# Fitting a Nanobody to a Helix-and-Strand Face of CcmK

The target was the carboxysome shell protein CcmK from Cyanophyceae, whose relatives tile together into the shell of a bacterial microcompartment. The site posed a mixed chemical problem. Its helices offered small alanines (Ala51, Ala55, Ala58) and the greasy Ile61, but also the charged Glu52, Asp62 and Arg65. Beside them ran a strand with Val73, Ser74, His75 and Ile77. A binder had to cover the nonpolar surface without leaving the charged and polar groups poorly matched.

Target sequence: MTIAIGMVQVKGYPSALQVADGMVKAAQVTVVSCESIGAAYWTVVIRGDVAEVNAAVAAGIDAVRSVHGGEVVSHQIIARPEGNLEPVLPINPDAAARLDDYLL

The binder was a nanobody, which reaches its target mainly through three loops, CDR1 to CDR3. Residues are numbered sequentially along each chain, not by an antibody scheme.

Starting binder sequence: QVQLQESGGGLVQPGGSLRLSCAASGSTSSIEIMGWYRQVPGKERELVATINTDDDAAFADSARGRFTISRGNAKNTVYLQMNNLKPEDTAVYYCWSLESGYGSERTWGQGTQVTVSS

In the starting model, binder Arg45 and Arg106 formed salt bridges with target Asp62, and binder Arg64 did so with Glu52. Binder Leu98 lay against Ile61 and His75, while Gly103 shared a backbone-to-backbone hydrogen bond with Val73. Every structure and every binding outcome below was computed, not measured, and should be read as a prediction.

Each mutant was compared with the baseline, the best design so far, and replaced it only if predicted to bind better.

## 1. Leu98Phe/Tyr102Arg

Both mutations fell in CDR3. In the baseline, Leu98 rested against target Ile61 and His75, and Tyr102 against target Val73. The Leu98Phe/Tyr102Arg mutant was annotated as affinity-lowering by the predictions, and the baseline stayed. The model gave no dependable placement for either new side chain. Phenylalanine's larger, rigid ring may have suited leucine's place poorly, but the pair cannot be separated.

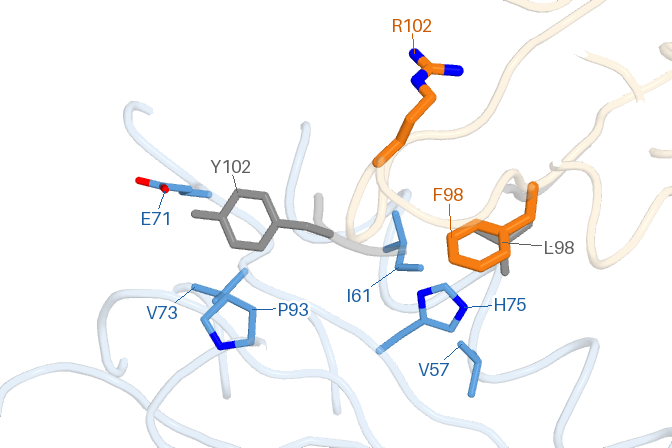
Leu98Phe and Tyr102Arg laid onto the earlier pose, old side chains gray, new ones orange and target residues, including Ile61, Val73 and His75, blue. Throughout, dashed lines are the polar contacts of just the one model drawn; some don't hold up in repeat predictions, and the text doesn't count them.

## 2. Ile33Tyr/Arg106His

Ile33, in CDR1, touched target Asn54. Arg106, in CDR3, lay along target Ala58 and paired its charge with Asp62. When Ile33Tyr/Arg106His was evaluated, this binder was predicted to bind much more weakly than the baseline, which was kept. The new contacts could not be modelled reliably. One plausible cause was the bulk of an aromatic ring at position 33.

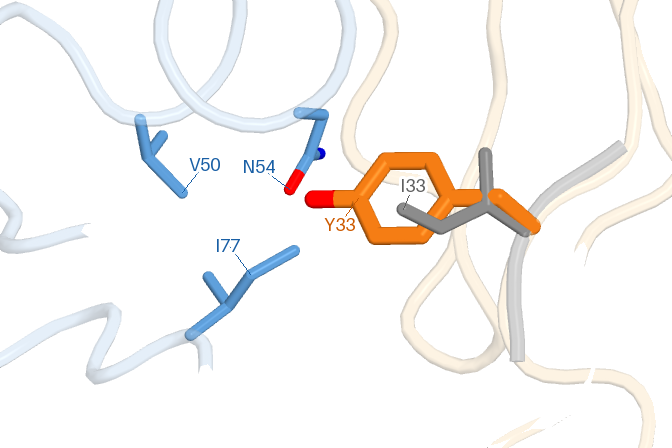
Ile33Tyr laid onto the earlier pose, near target Val50, Asn54 and Ile77.

## 3. Ser100Asn/Arg106Gly

Ser100, in CDR3, only grazed target His75. Arg106 still held its salt bridge with Asp62 and its contact with Ala58. With Ser100Asn/Arg106Gly, the binder was expected to bind more tightly, and this mutant became the baseline.

Neither new residue kept a lasting contact. Instead, binder Tyr37 formed a hydrogen bond to the backbone of target Ala58 and lay against Asp62. There were costs: binder Arg45 came near the like-charged Arg65, and Ser104 lost its contacts with His75. Glycine's small size may have made room for Tyr37, although the contacts explain the gain only in part.

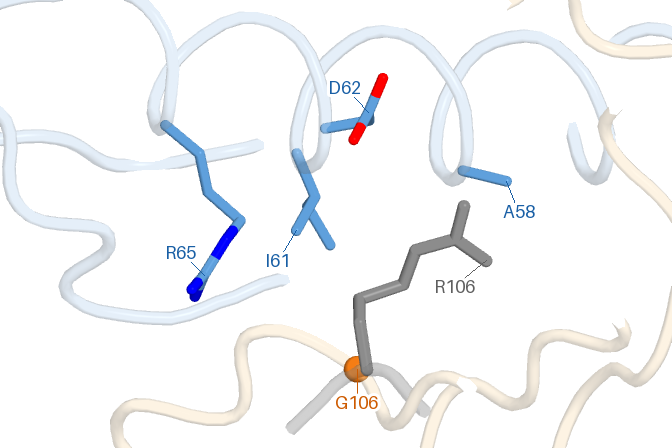
Arg106Gly beside target Ala58, Ile61, Asp62 and Arg65.

## 4. Leu98Met/Tyr102Lys

This mutant returned to two CDR3 positions: Leu98, against target Ile61 and His75, and Tyr102, against Val73. Against the baseline, the Leu98Met/Tyr102Lys variant lost heavily on predicted affinity and was not carried forward. No trustworthy contacts emerged for either side chain. Methionine is nonpolar too, but longer and more flexible than leucine, which may have made it a poorer match.

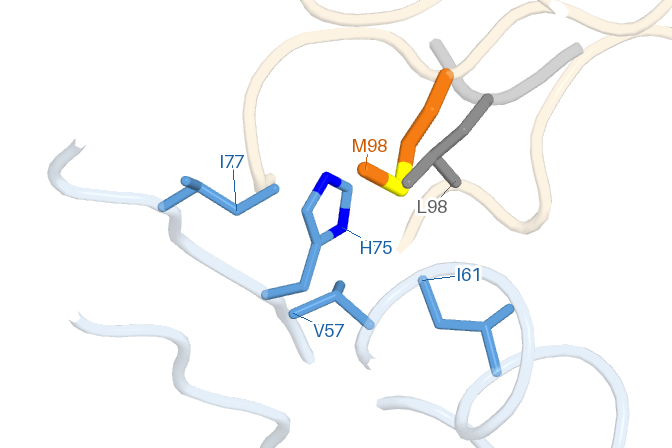
Leu98Met near target Val57, Ile61, His75 and Ile77.

## 5. Asp56Lys/Trp96Phe

Asp56, in CDR2, lay against target Val50 and Ala51; Trp96, in CDR3, covered target Ala58. Predicted binding after Asp56Lys/Trp96Phe was about on par with that of the baseline, which was retained. Lys56 kept Val50 but not Ala51, Phe96 still covered Ala58, and Tyr37 lost its hydrogen bond to the Ala58 backbone. Phenylalanine, aromatic like tryptophan, probably preserved enough nonpolar surface there.

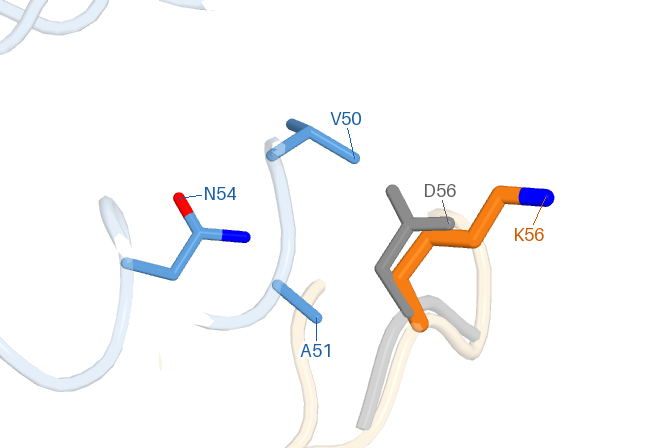
Asp56Lys beside target Val50, Ala51 and Asn54.

## 6. Ile33Leu/Asn100Lys

Ile33 touched target Asn54, while Asn100 had no lasting contact with the target. In our computational screen, Ile33Leu/Asn100Lys was predicted to strengthen binding, and it became the new baseline. Leu33 kept Asn54 and added target Ile77; Lys100 remained without a stable partner. The extra nonpolar contact with Ile77 offers a likely reason, though a contribution from Lys100 cannot be excluded.

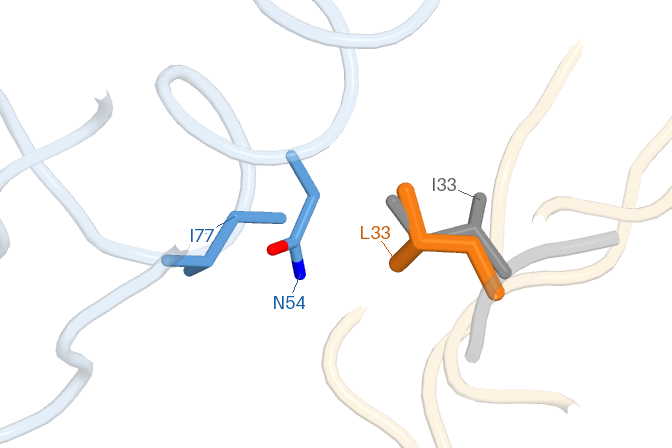
Ile33Leu beside target Asn54 and Ile77.

## 7. Glu99Lys/Tyr102Leu

Both sites were in CDR3. Glu99 made slight contact with target His75, and Tyr102 lay against Val73 and Ser74. The Glu99Lys/Tyr102Leu mutant was annotated as strongly affinity-lowering in the predictions, so the baseline stood. The new side chains had no reliable modelled position. Reversing the charge at position 99 may have hurt, but the mutations were tested only together.

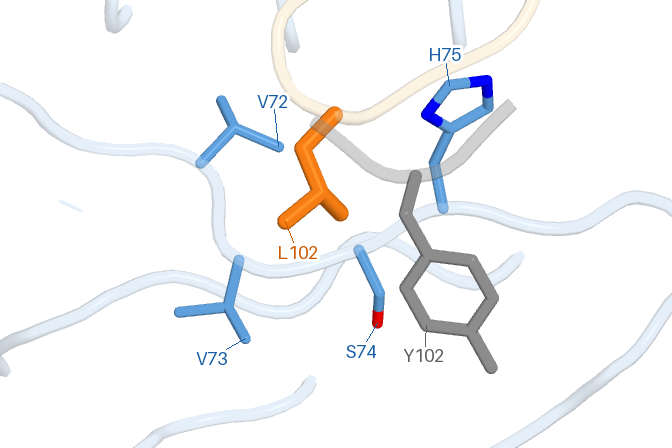
Tyr102Leu near target Val72, Val73, Ser74 and His75.

## 8. Leu33Tyr/Ala58Val

Leu33 bridged target Asn54 and Ile77. The binder's own Ala58, in CDR2, sat against target Ala51. When Leu33Tyr/Ala58Val was evaluated, this binder was predicted to bind far more weakly than the baseline, which remained in place. No firm contacts could be assigned. Both replacements were bulkier, and the added size may have been hard to accommodate.

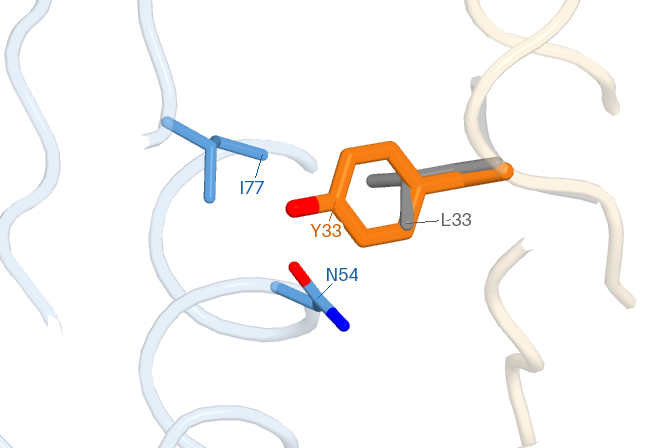
Leu33Tyr laid onto the earlier pose, beside target Asn54 and Ile77.

## 9. Leu33Trp/Asp56Glu

Here Leu33, against target Asn54 and Ile77, changed together with Asp56, against Val50 and Ala51. With Leu33Trp/Asp56Glu, the binder was expected to bind far less tightly, and the mutant was set aside. Its interface was too uncertain to read. Tryptophan's large aromatic side chain was a plausible culprit, though glutamate's share is unknown.

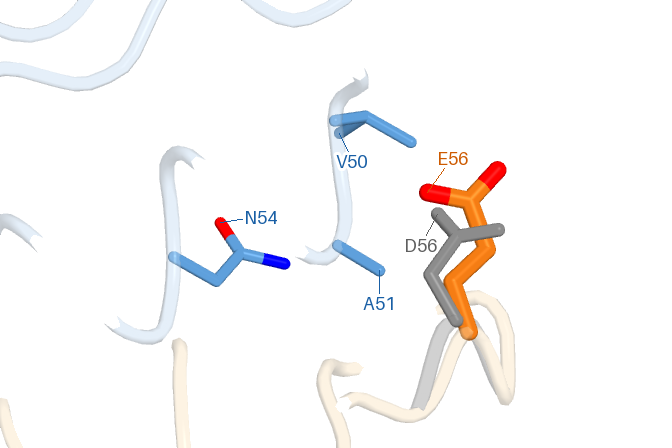
Asp56Glu laid onto the earlier pose, near target Val50, Ala51 and Asn54.

## 10. Asn52Ser/Leu98Ser

Asn52, in CDR2, made only marginal contact with target Val50 and Asn54; Leu98 lay against Ile61 and His75. Against the baseline, the Asn52Ser/Leu98Ser variant lost by a wide margin on predicted affinity and was dropped. The model left the new contacts unresolved. Serine is small and polar, so it probably could not replace leucine's nonpolar surface near Ile61.

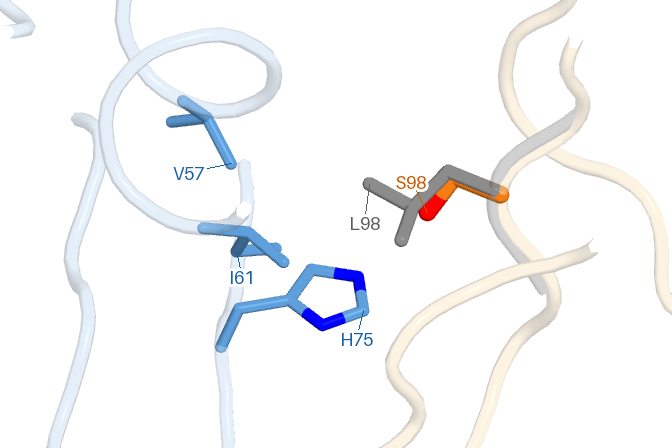
Leu98Ser laid onto the earlier pose, near target Val57, Ile61 and His75.

## 11. Thr53Ser/Gly106Phe

Neither Thr53, in CDR2, nor Gly106, in CDR3, had a steady contact with the target. Predicted binding after Thr53Ser/Gly106Phe was better than that of the baseline, and the mutant was carried forward.

Phe106 now lay against target Ala58, Ile61 and Asp62, while Ser53 still touched nothing consistently. Tyr37 exchanged its hydrogen bond to the Ala58 backbone for one to Asp62. Ser104 gained contacts with Ile61 and Val72, as Glu105 lost Val72. Phenylalanine's nonpolar ring probably suited Ala58 and Ile61, although the two mutations came together.

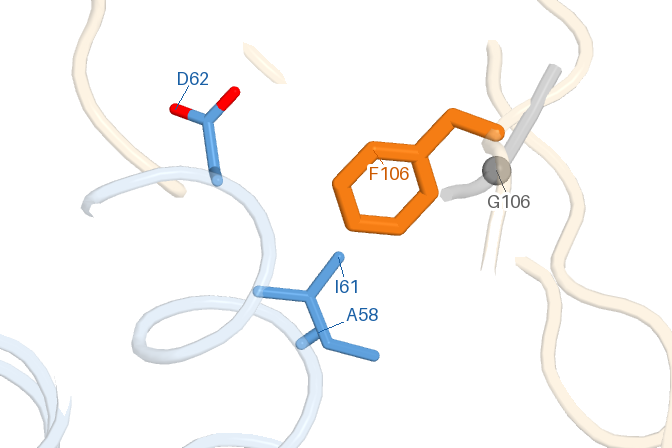
Gly106Phe beside target Ala58, Ile61 and Asp62.

## 12. Ser104Lys/Phe106Val

In CDR3, Ser104 touched target Ile61, Val72 and His75, with hydrogen bonds to both the backbone and side chain of His75. Phe106 covered Ala58, Ile61 and Asp62. In our computational screen, Ser104Lys/Phe106Val was predicted to weaken binding greatly, leaving the baseline unchanged. The replacement contacts were not resolved. Lysine's length and charge may have been a poor substitute for compact serine.

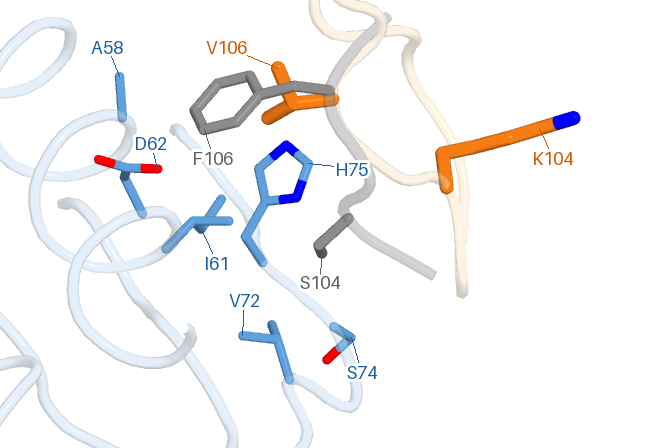
Ser104Lys and Phe106Val laid onto the earlier pose, near target Ala58, Ile61, Asp62, Val72 and His75.

## 13. Glu32Asp/Phe106Ser

Glu32, in CDR1, hydrogen-bonded to target His75 and touched Ile77; Phe106 covered Ala58, Ile61 and Asp62. The Glu32Asp/Phe106Ser mutant was annotated as affinity-lowering by the predictions, and the baseline was kept.

Asp32 retained the hydrogen bond but lost Ile77. Ser106 gained a hydrogen bond to Arg65 in place of its predecessor's contacts. Elsewhere, Tyr37 lost its hydrogen bond to Asp62, Thr50 its contact with Ala55, and Asp56 its contact with Ala51. Small, polar serine probably could not make up for the lost nonpolar surface.

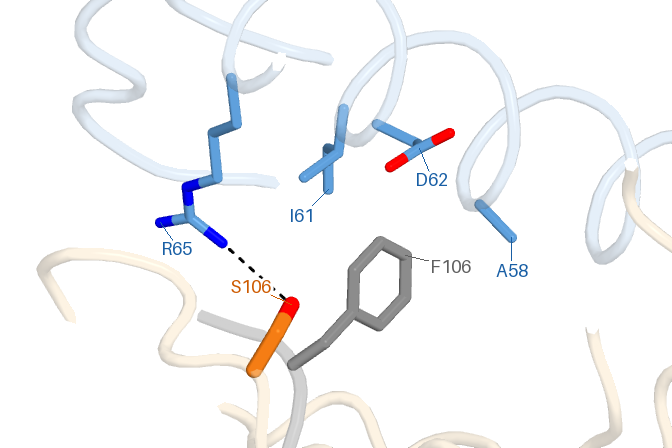
Phe106Ser beside target Ala58, Ile61, Asp62 and Arg65.

## 14. Asp56Ser/Ala57Leu

These CDR2 neighbors differed in role: Asp56 lay against target Val50 and Ala51, while Ala57 only brushed Ala51. When Asp56Ser/Ala57Leu was evaluated, this binder was predicted to bind far more weakly than the baseline, so neither mutation was kept. Ser56 held Ala51 but lost Val50, and Leu57 touched Ala51 no more than alanine had. Such modest changes do not explain so large a predicted drop.

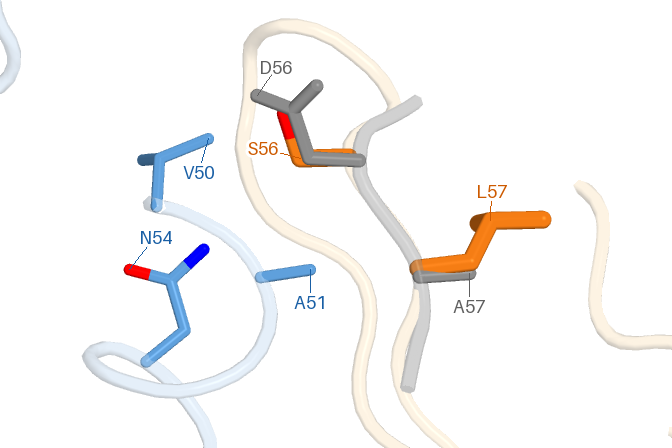
Asp56Ser and Ala57Leu near target Val50, Ala51 and Asn54.

## 15. Ala58Gly/Trp96Leu

The binder's Ala58 sat against target Ala51, and its Trp96 covered target Ala58. With Ala58Gly/Trp96Leu, the binder was expected to bind far less tightly, and the baseline held.

Gly58 had only faint contact with Ala51, and Leu96 had no stable contact. The whole binder shifted in the model, losing Tyr37's hydrogen bond to Asp62 and Asp56's contact with Ala51. Leucine's lack of an aromatic ring may have left target Ala58 poorly covered.

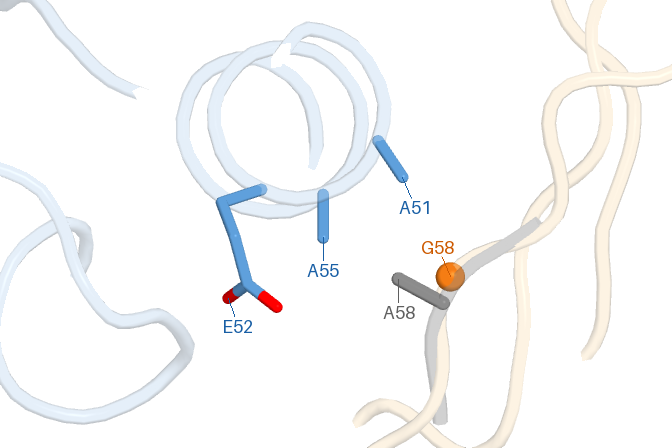
Binder mutation Ala58Gly near target Ala51, Glu52 and Ala55.

## 16. Gly101Thr/Tyr102Lys

By this stage, both CDR3 residues sat at the margin: Gly101 grazed target His75, and Tyr102 grazed Val73 and Ser74. Against the baseline, the Gly101Thr/Tyr102Lys variant roughly tied on predicted affinity and was not adopted. Neither new residue made a lasting contact, and Ser104 lost Ile61. The original side chains touched the target so lightly that there was probably little to lose.

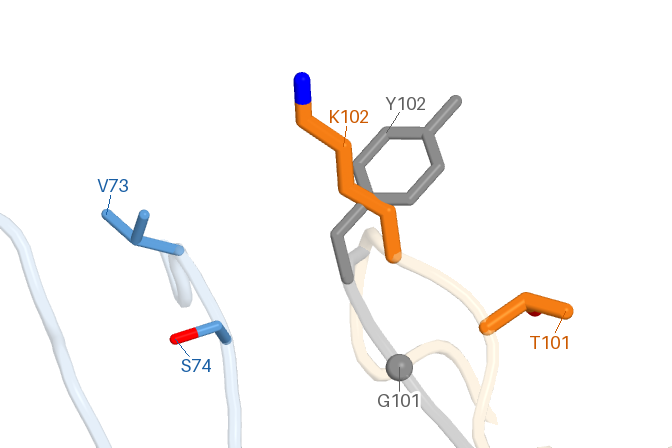
Gly101Thr and Tyr102Lys near target Val73 and Ser74.

## 17. Thr50Gln/Ala58Gly

Both mutations were in CDR2, where Thr50 lay against target Ala55 and the binder's Ala58 against target Ala51. Predicted binding after Thr50Gln/Ala58Gly was far worse than that of the baseline, which survived again. The model offered no secure view of the altered contacts. Glutamine's longer polar side chain may have fitted poorly beside Ala55, but glycine could equally have contributed.

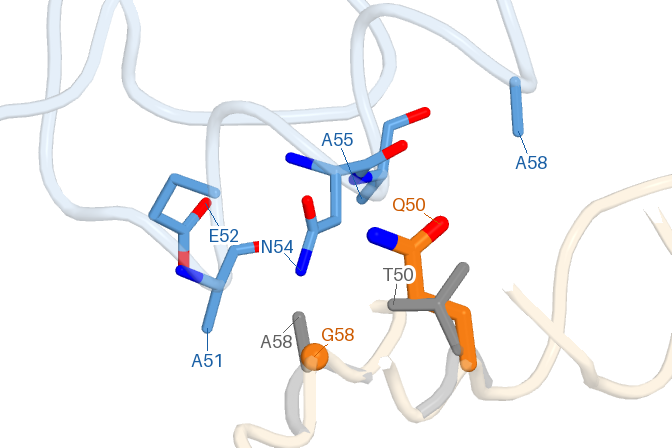
Thr50Gln and Ala58Gly laid onto the earlier pose, near target Ala51, Asn54 and Ala55.

## 18. Leu33Phe/Asn52Arg

Leu33 lay against target Asn54 and Ile77, with Asn52 in marginal contact with Val50 and Asn54. In our computational screen, Leu33Phe/Asn52Arg was predicted to weaken binding severely, and the baseline was not replaced. The new side chains could not be placed with confidence. An aromatic ring may again have been too bulky at position 33, though arginine also added size and charge nearby.

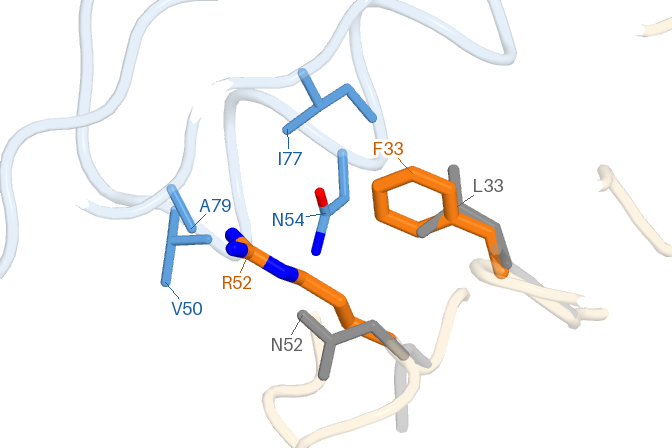
Leu33Phe and Asn52Arg laid onto the earlier pose, near target Val50, Asn54 and Ile77.

## The best design and what this target wants

The overall best was the mutant from section 11. Relative to the start, it carried Ile33Leu, Thr53Ser, Ser100Lys and Arg106Phe, and was predicted to bind far better.

Final binder sequence: QVQLQESGGGLVQPGGSLRLSCAASGSTSSIELMGWYRQVPGKERELVATINSDDDAAFADSARGRFTISRGNAKNTVYLQMNNLKPEDTAVYYCWSLEKGYGSEFTWGQGTQVTVSS

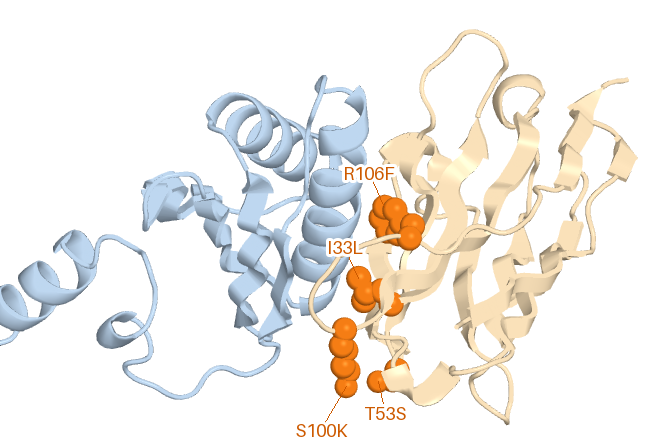
The final complex, with the target pale blue, the binder pale orange and the side chains changed from the start shown as orange spheres.

For the helical face, the predictions favored nonpolar side chains of carefully chosen size. At position 106, phenylalanine covered target Ala58 and Ile61; valine and serine there appeared only in losing pairs. At 96, an aromatic residue looked preferable: phenylalanine was tolerated, while leucine fell in a losing pair. The binder's Ala58 was best left alone, since every mutant with valine or glycine there did far worse, always alongside another change.

Toward Asn54 and Ile77, leucine was favored at position 33, and all three aromatic replacements came in heavily losing mutants. Leucine also remained the best choice at 98, against Ile61 and His75.

Polar matching mattered too. The final model kept Glu32 and Ser104 hydrogen-bonded to His75, and Tyr37 and Arg45 engaged with Asp62. These were reasonable contacts to preserve, though Tyr37 and Arg45 were never mutated. Position 102 seemed more forgiving: lysine was tolerated in one pair but not in another. Position 56 accepted lysine once, yet glutamate and serine occurred in poor pairs, so its needs remained unclear.

The predictions therefore favored compact nonpolar contacts, an aromatic residue over target Ala58, and polar partners for His75 and Asp62. They advised against aromatic bulk at position 33 and against casual changes at binder positions 58 and 98. Because mutations were always tested in pairs, these lessons are best treated as hypotheses for single-mutation tests.